# Notes on a minibinder for a putative pre-16S rRNA nuclease

The target is a putative pre-16S rRNA nuclease from the Bacteroidota/Chlorobiota group, possibly one domain of it. The binder is a minibinder of 64 residues.

Target sequence: MVSKYLGIDYGLKRVGIAVSDEGKTISFSRTTFENDSNLFDKILNICREDLISKIIIGLPVKLNSEDTHITQSVKTFSAELKDFLNKQNIFPDFFFIDERYTSSLAQSYITESVKSKKKRKNKSLTDSISAQIILQDFLDREKNLTN

Starting binder sequence: DDGLTPEDRVLLKKYFLPKFNIYLYFNPDASLEEKLDYIDEHYKKYPRIRRFLRERVRKFFLSQ

Co-folded model of the target and the binder:
Amino acid sequence: MVSKYLGIDYGLKRVGIAVSDEGKTISFSRTTFENDSNLFDKILNICREDLISKIIIGLPVKLNSEDTHITQSVKTFSAELKDFLNKQNIFPDFFFIDERYTSSLAQSYITESVKSKKKRKNKSLTDSISAQIILQDFLDREKNLTN
Amino acid sequence: DDGLTPEDRVLLKKYFLPKFNIYLYFNPDASLEEKLDYIDEHYKKYPRIRRFLRERVRKFFLSQ
């Protein structure tokens, strides 16, 4: 039985999701969920289906008062999600990754890859690619890979 | 051992994975064969990365 890792780009309206391969070498963007009352159940389903052993959450720090507010929301989300999963007898390890630049980096990749100006402004795409980047950064650090 | 050089890993992280994941976003109903064809078409100049990514993509999406 081989576990996988889950990457999360948490936002107040939307939550980007990525999952690693079994070898924990590459990440795949999975989906973007609405941040609504069904979110925790949807994450639980992924945790069961993909045998998630680690959850990696992007943590935005030190930009402005709005970023400070979202930082607290991310910490609250993480604590509540951990409690919810533990009550369901699921105990993944939780990690934070600094995401100060992840959204800008995601947008840069999208600009290079997507020709349509309208498609470039797709917030769900940005969230999904940000989650992939967050998770990939963790995978590379854990394997002691550069960049 | 995945057969990738350090330079291959940099290219994979910085170019090929984000580009592939953008493709997945716009092609949610693409078959496994279509996903592998995308890799073949877009990564043909990078045979080690192409082989590596094909193997991981096949394994990941077949297990779904």
């Amino acid at each position: 039985m081989v576990s996988k890792y889950l990457g999360i780009d948490y936002g107040l309206k939307r939550v980007g999701i990525a999952v690693s391969d079994e070898g924990k070498t590459i990440s795949f963007s999975r989906t973007t969920f609405e941040n609504d009352s069904n979110l925790f159940d949807k994450i639980l389903n992924i945790c069961r289906e993909d045998l998630i052993s680690k959850i990696i959450i992007g943590l935005p720090v030190k930009l402005n008062s709005e970023d400070t507010h979202i930082t607290q929301s991310v910490k609250t989300f993480s604590a509540e999600l951990k409690d919810f999963l533990n009550k369901q007898n699921i105990f993944p390890d939780f990690f934070f990754i600094d995401e100060r630049y992840t959204s800008s980096l995601a947008q840069s990749y999208i600009t290079e890859s997507v020709k349509s100006k309208k498609k470039r402004k797709n917030k769900s795409l940005t969230d999904s690619i940000s989650a992939q980047i967050i998770l990939q950064d963790f995978l590379d650090r854990e394997k002691n890979l550069t960049n | 051992d995945d057969g990738l050089t350090p330079e291959d890993r940099v290219l994979l992280k910085k170019y090929f994975l984000p580009k592939f994941n953008i493709y997945l976003y716009f092609n949610p109903d693409a078959s496994l064969e279509e996903k592998l064809d995308y890799i073949d078409e877009h990564y043909k100049k990078y045979p080690r990365i192409r082989r590596f990514l094909r193997e991981r993509v096949r394994k990941f999406f077949l297990s779904q």

Structures and outcomes alike are computed, not measured, so every statement about binding here is a prediction.

## The surface being bound

The target offers three neighboring kinds of surface. One is hydrophobic, with I26 in a loop and F28 in a strand. Another is helical and mixed, running through Y109, I110, S113, L125, I129, Q132 and I133. The third is acidic, with D137 and D140 on a helix and D21 in a loop.

The binder meets it with helices 1 and 3. In helix 1, L17 rests against I26 and Q136, F20 against F28, and I22 against Y109, I110, S113 and I129. N21 hydrogen-bonds to S29 and to the backbone of S27 and S29. K13 forms salt bridges with D137 and D140. In helix 3, F60 covers D21 and F28, while R56 pairs with D21.

## Around I26 and F28

The first design carries the mutations L17E, L24M and F60H. It scores below the parent, which stays the starting binder. E17 still touches the target's I26 and Q136, M24 gains contact with F28, and H60 adds K4 to its contacts with D21 and F28. Contact is therefore not what is missing. A likely reason is that E17 sets a charge against hydrophobic I26, though the three mutations cannot be separated.

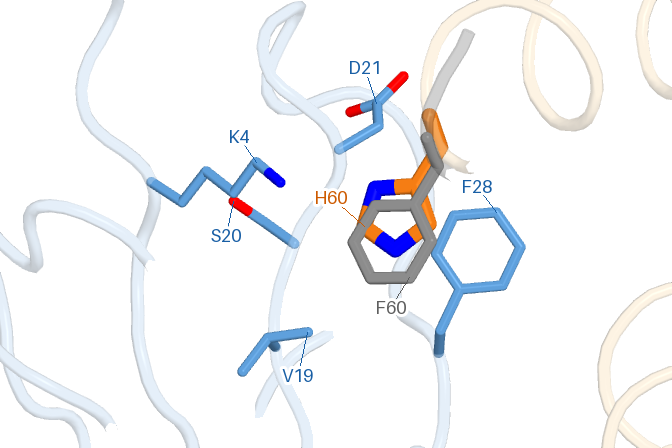
Close-up of F60H near target residues K4, D21 and F28, with the old side chain gray, the new one orange and the target's residues blue. Throughout, dashed lines are the polar contacts of just the one model drawn; some don't hold up in repeat predictions, and the text doesn't count them.

The next design combines K14R and L17W. It is expected to be a much weaker binder, and the parent stays. R14 keeps its backbone hydrogen bond to Y109. W17 reaches I26, S27 and F28 and hydrogen-bonds to the backbone of S27, but contact with Q136 goes. Elsewhere K13 loses its salt bridge with D137, F20 its contact with F28, and F26 its contact with V114. Tryptophan is much larger than leucine, and its bulk may disturb these neighbors.

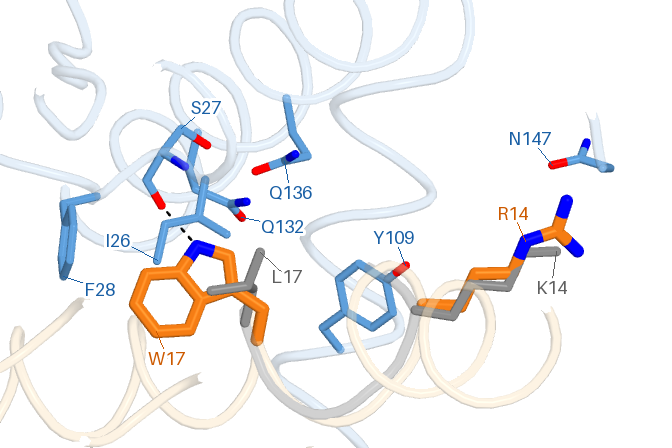
Close-up of L17W and K14R near target residues I26, F28, Y109 and Q136.

N21L, Y25F and K59R come together next. The modelled interface deteriorates badly, and none is kept. L21 gives up every hydrogen bond that N21 made to S27 and S29, touching L105 and Q136 instead. F25 lacks tyrosine's hydroxyl and loses the hydrogen bond to N122, while R59 finds no lasting contact. The simplest inference is that hydrophobic side chains cannot replace the polar contacts lost at 21 and 25.

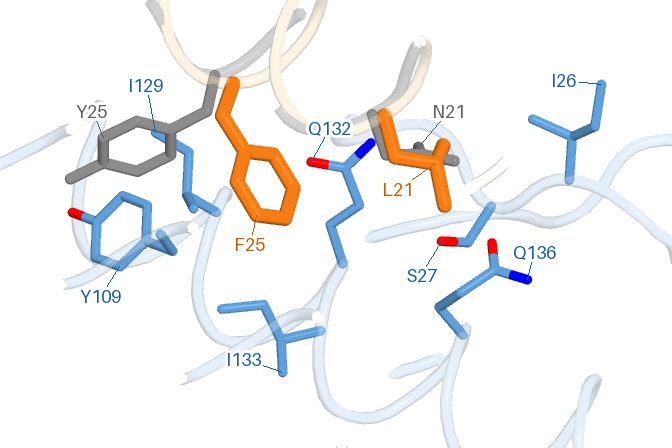
Close-up of N21L and Y25F near target residues S27, Y109, I129 and Q136, with the old binder laid onto the new pose.

Another design pairs L17K with N21D. It falls far below the parent, which remains unchanged. K17 stays near I26, adds F28 and hydrogen-bonds to the backbone of S27. D21 still touches S29 and Q132, but the hydrogen bonds of N21 are gone. The pair puts a positive charge beside I26 and a negative one where a neutral amide had fitted, which plausibly costs more than K17's new bond returns.

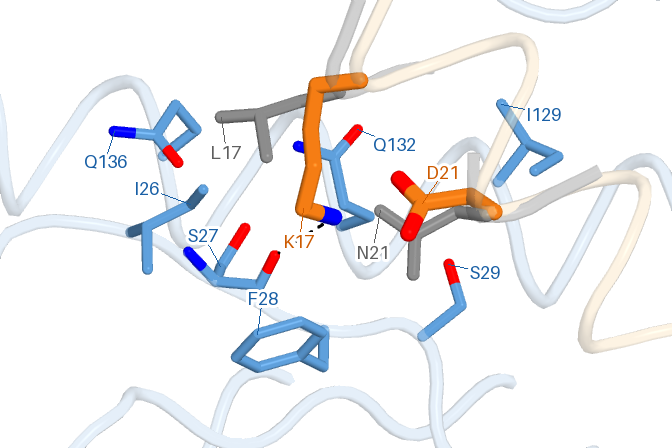
Close-up of N21D and L17K near target residues I26, S27, S29 and Q132.

## From Y109 to D21

K13R, I22S and K59L are tried as a set. The set is predicted to be harmless, scoring about level with the parent, and it is not carried forward. R13 keeps both salt bridges, to D137 and D140, as expected when one positive side chain replaces another. S22 is much smaller than isoleucine and only grazes the helix that I22 had covered. L59 has no lasting contact. K14 now touches Y109 and K19 touches S113, but whether these offset the loss at 22 is unclear.

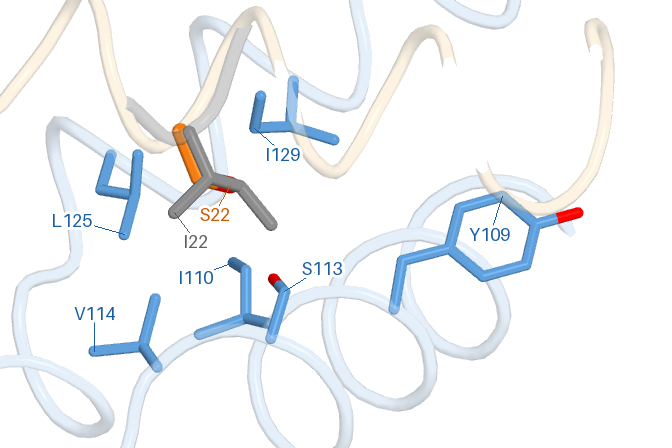
Close-up of I22S near target residues Y109, I110, S113 and I129.

F20I and F60I replace two phenylalanines at once. The design is predicted to bind far more weakly, so both phenylalanines stay. I20 loses F28 altogether, while I60 still reaches D21 and F28. N21 also loses its hydrogen bond to the backbone of S27, and F61 its contact with F28. Isoleucine has no aromatic ring and is smaller, so it probably covers F28 less well.

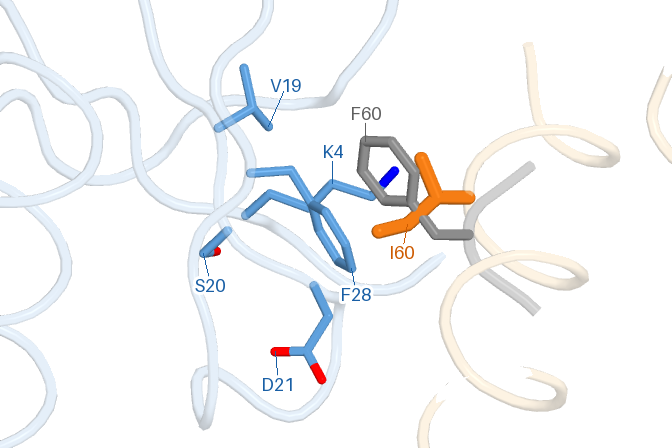
Close-up of F60I near target residues V19, D21 and F28.

F20Y is then joined with R56W. The outcome is again far worse, and the parent stands. The model does not settle on a trustworthy placement for this binder, so its contacts cannot be compared. What is certain is that tryptophan carries no charge and cannot replace R56's salt bridge with D21. That may contribute, but the role of Y20 remains open.

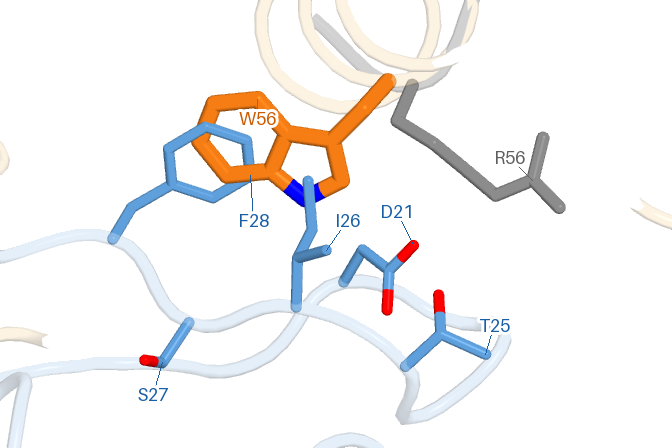
Close-up of R56W near target residues D21, I26 and F28, with the variant laid onto the earlier design's pose.

## The far end of helix 1

Y15E and Y25W are introduced together. This design scores above the parent, and both mutations are carried forward. Y15 had no steady partner, and E15 sits close to E112, a pairing of like charges that looks unhelpful. W25 gives up the hydrogen bond to N122 but lies against S124, L125 and S128, and F60 gains V19. The larger aromatic surface of tryptophan beside L125 is a plausible source of the gain, though the pair is not separated.

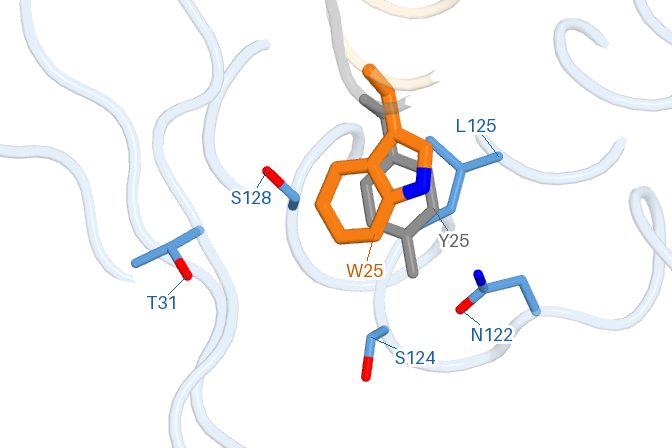
Close-up of Y25W near target residues N122, S124, L125 and S128.

On that new parent come L11E, P18T and F26K. The modelled interface improves again, and all three are kept. T18 still touches Y109, adds I133 and hydrogen-bonds to Q132. K26 trades contacts with K119 and L125 for a hydrogen bond to the backbone of S113, while keeping V114. E11 touches nothing steadily. Nearby, K14 takes over the salt bridge with D137 from K13, and E15 is no longer close to E112. The new polar side chains probably suit this mixed surface, but the credit is shared.

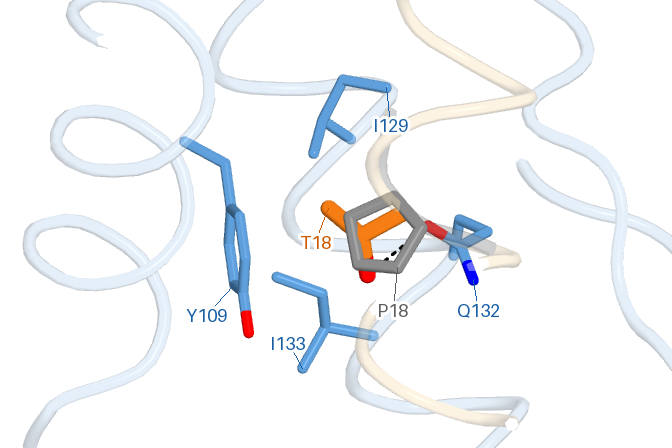
Close-up of P18T near target residues Y109, Q132 and I133.

## Helix 3 against I26

I49A and L53M follow. The design is expected to be a stronger binder, and both mutations join the parent. Neither I49 nor A49 has steady contact with the target. L53 only grazed I26, whereas M53 rests firmly against it, perhaps because methionine is longer and more flexible. L24 gains F28 as V57 loses it.

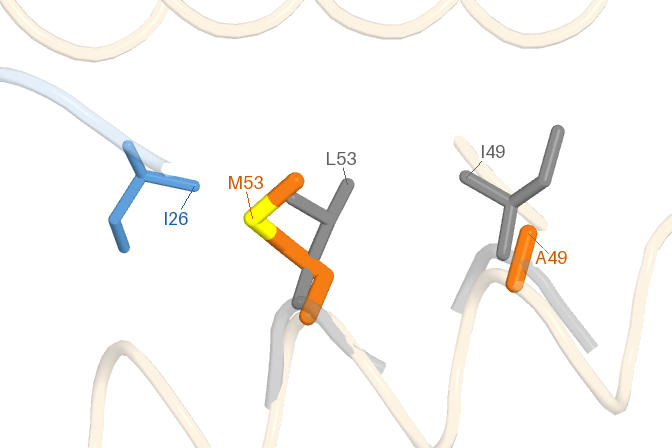
Close-up of L53M and I49A near target residue I26.

## Positions 15, 18 and 25

T18P and W25Y return two positions to their starting residues. Together they are predicted to be very harmful, and the parent is kept. P18 retains Y109 but loses I133. Y25 regains the hydrogen bond to N122 and keeps L125, but gives up K119. K14 also loses its salt bridge with D137, and K13 its hydrogen bond to the backbone of T25. Losing these charged and polar contacts near the acidic helix may matter as much as the two mutated sites.

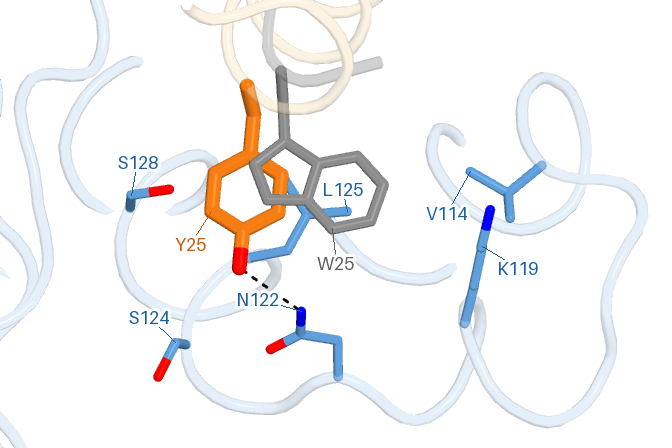
Close-up of W25Y near target residues K119, N122 and L125.

E15Y is now added to the same two reversions, T18P and W25Y. The result is still far below the parent, which does not change. E15 had been touching Y109, and Y15 has no steady contact. P18 again loses I133, and Y25 touches N122, S124 and L125 without the hydrogen bond. K14 once more loses D137. As before, the smaller aromatic ring at 25 may be part of the cost.

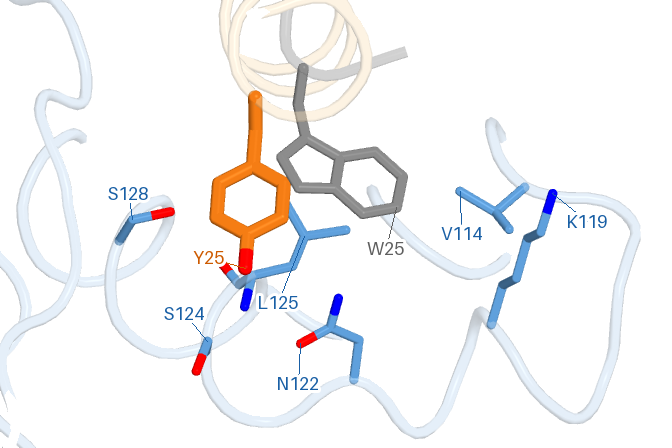
Close-up of W25Y near target residues K119, N122, S124 and L125.

## The middle of helix 1 and its neighbors

N21F and I22R change adjacent residues. The design is predicted to bind much more weakly and is set aside. F21 touches I26, Y109 and Q136 but makes none of N21's hydrogen bonds. R22 gains a salt bridge with E112, yet sits close to the like charge of K115 and leaves the hydrophobic contacts of I22. The whole binder shifts, and K14 loses D137. An attractive new charge pair apparently does not repay these losses.

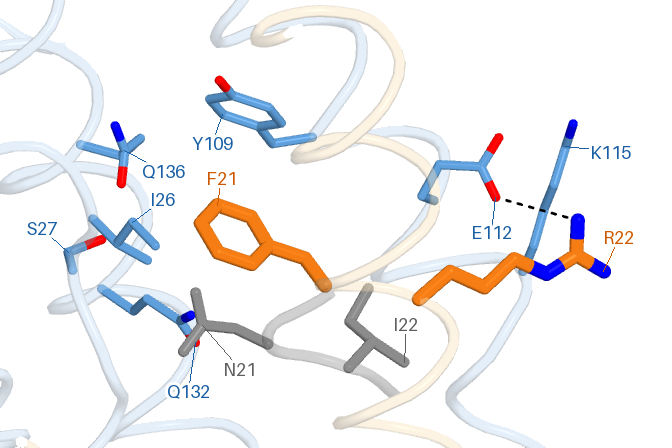
Close-up of N21F and I22R near target residues S27, Y109, E112 and K115.

L24I and M53A are tested together. The modelled interface deteriorates sharply, and L24 and M53 remain. I24 loses F28 and A53 loses I26, while V57 regains F28. Alanine is too short to replace methionine's reach, a likely part of the decline.

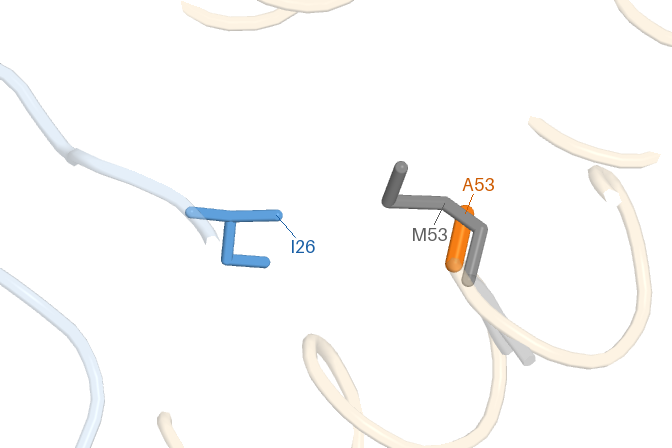
Close-up of M53A near target residue I26.

E15R, T18P and M53I form the next set. It scores far below the parent, and nothing is adopted. R15 only brushes Y109, P18 keeps both Y109 and I133, and I53 has no steady contact with I26. K13 also loses its hydrogen bond to the backbone of T25. The shorter side chain at 53 may again fall short of I26, but three changes share the result.

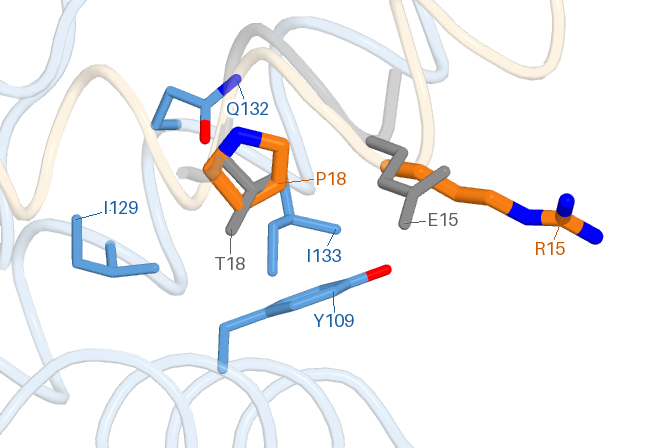
Close-up of T18P and E15R near target residues Y109, Q132 and I133.

W25F and F60M trim both ends of the interface. They are predicted to weaken binding, though less drastically than many other changes, and the parent holds. F25 keeps L125 but loses K119 and N122. M60 keeps D21 and F28 but loses V19. Smaller aromatic surface at 25 and none at 60 would fit the decline.

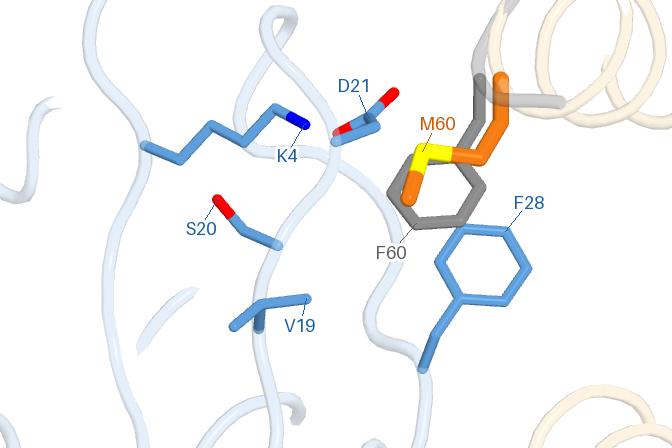
Close-up of F60M near target residues V19, D21 and F28.

N21H and L24F are combined. This is expected to be a far weaker binder, and neither is accepted. H21 touches S29 and I129 but makes no hydrogen bond to S27 or S29, and F24 loses F28. The binder shifts, and K14 loses its salt bridge with D137. Histidine is polar too, so polarity alone does not seem to be enough at 21.

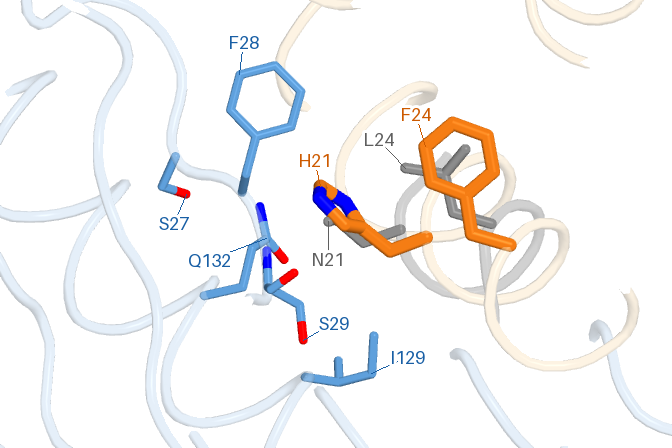
Close-up of N21H and L24F near target residues S27, F28, S29 and I129.

## The best design

The best design is the parent reached with I49A and L53M. It differs from the start by L11E, Y15E, P18T, Y25W, F26K, I49A and L53M, and scores far above it.

Final binder sequence: DDGLTPEDRVELKKEFLTKFNIYLWKNPDASLEEKLDYIDEHYKKYPRARRFMRERVRKFFLSQ

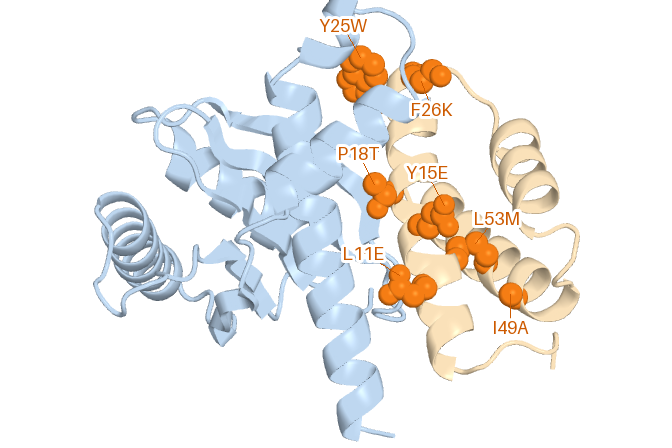
The whole final complex, with the target pale blue, the binder pale orange and the side chains that differ from the start shown as orange spheres.

## What this target wants from a binder

The predictions favor a hydrophobic core over I26 and F28: L17, F20, L24, M53 and F60. Every replacement tried at 17, 20, 24 and 60 sits in a lower-scoring design, even where contact survives, though always beside other mutations. At 53, methionine reaches I26 best, while alanine and isoleucine lose it.

N21 calls for a neutral side chain that can hydrogen-bond to S27 and S29. Leucine, aspartate, phenylalanine and histidine all lose those bonds, in designs that score far worse.

Toward L125, tryptophan at 25 is favored over tyrosine and phenylalanine. T18 and E15 suit the area around Y109, and K26 reaches the backbone of S113, but their separate contributions are unresolved.

Positive charge at 13 and 14 suits D137 and D140, and arginine at 13 appears tolerable. R56 is best left alone, since its one replacement came in a design without a reliable pose. Position 22 is uncertain: serine was harmless in its set, while arginine came with a large loss. Positions 11 and 49 touch nothing steadily, so their part in the gains is unexplained.

What to avoid is charge facing I26, loss of the aromatic rings over F28, and any gain in contact bought by giving up N21's hydrogen bonds.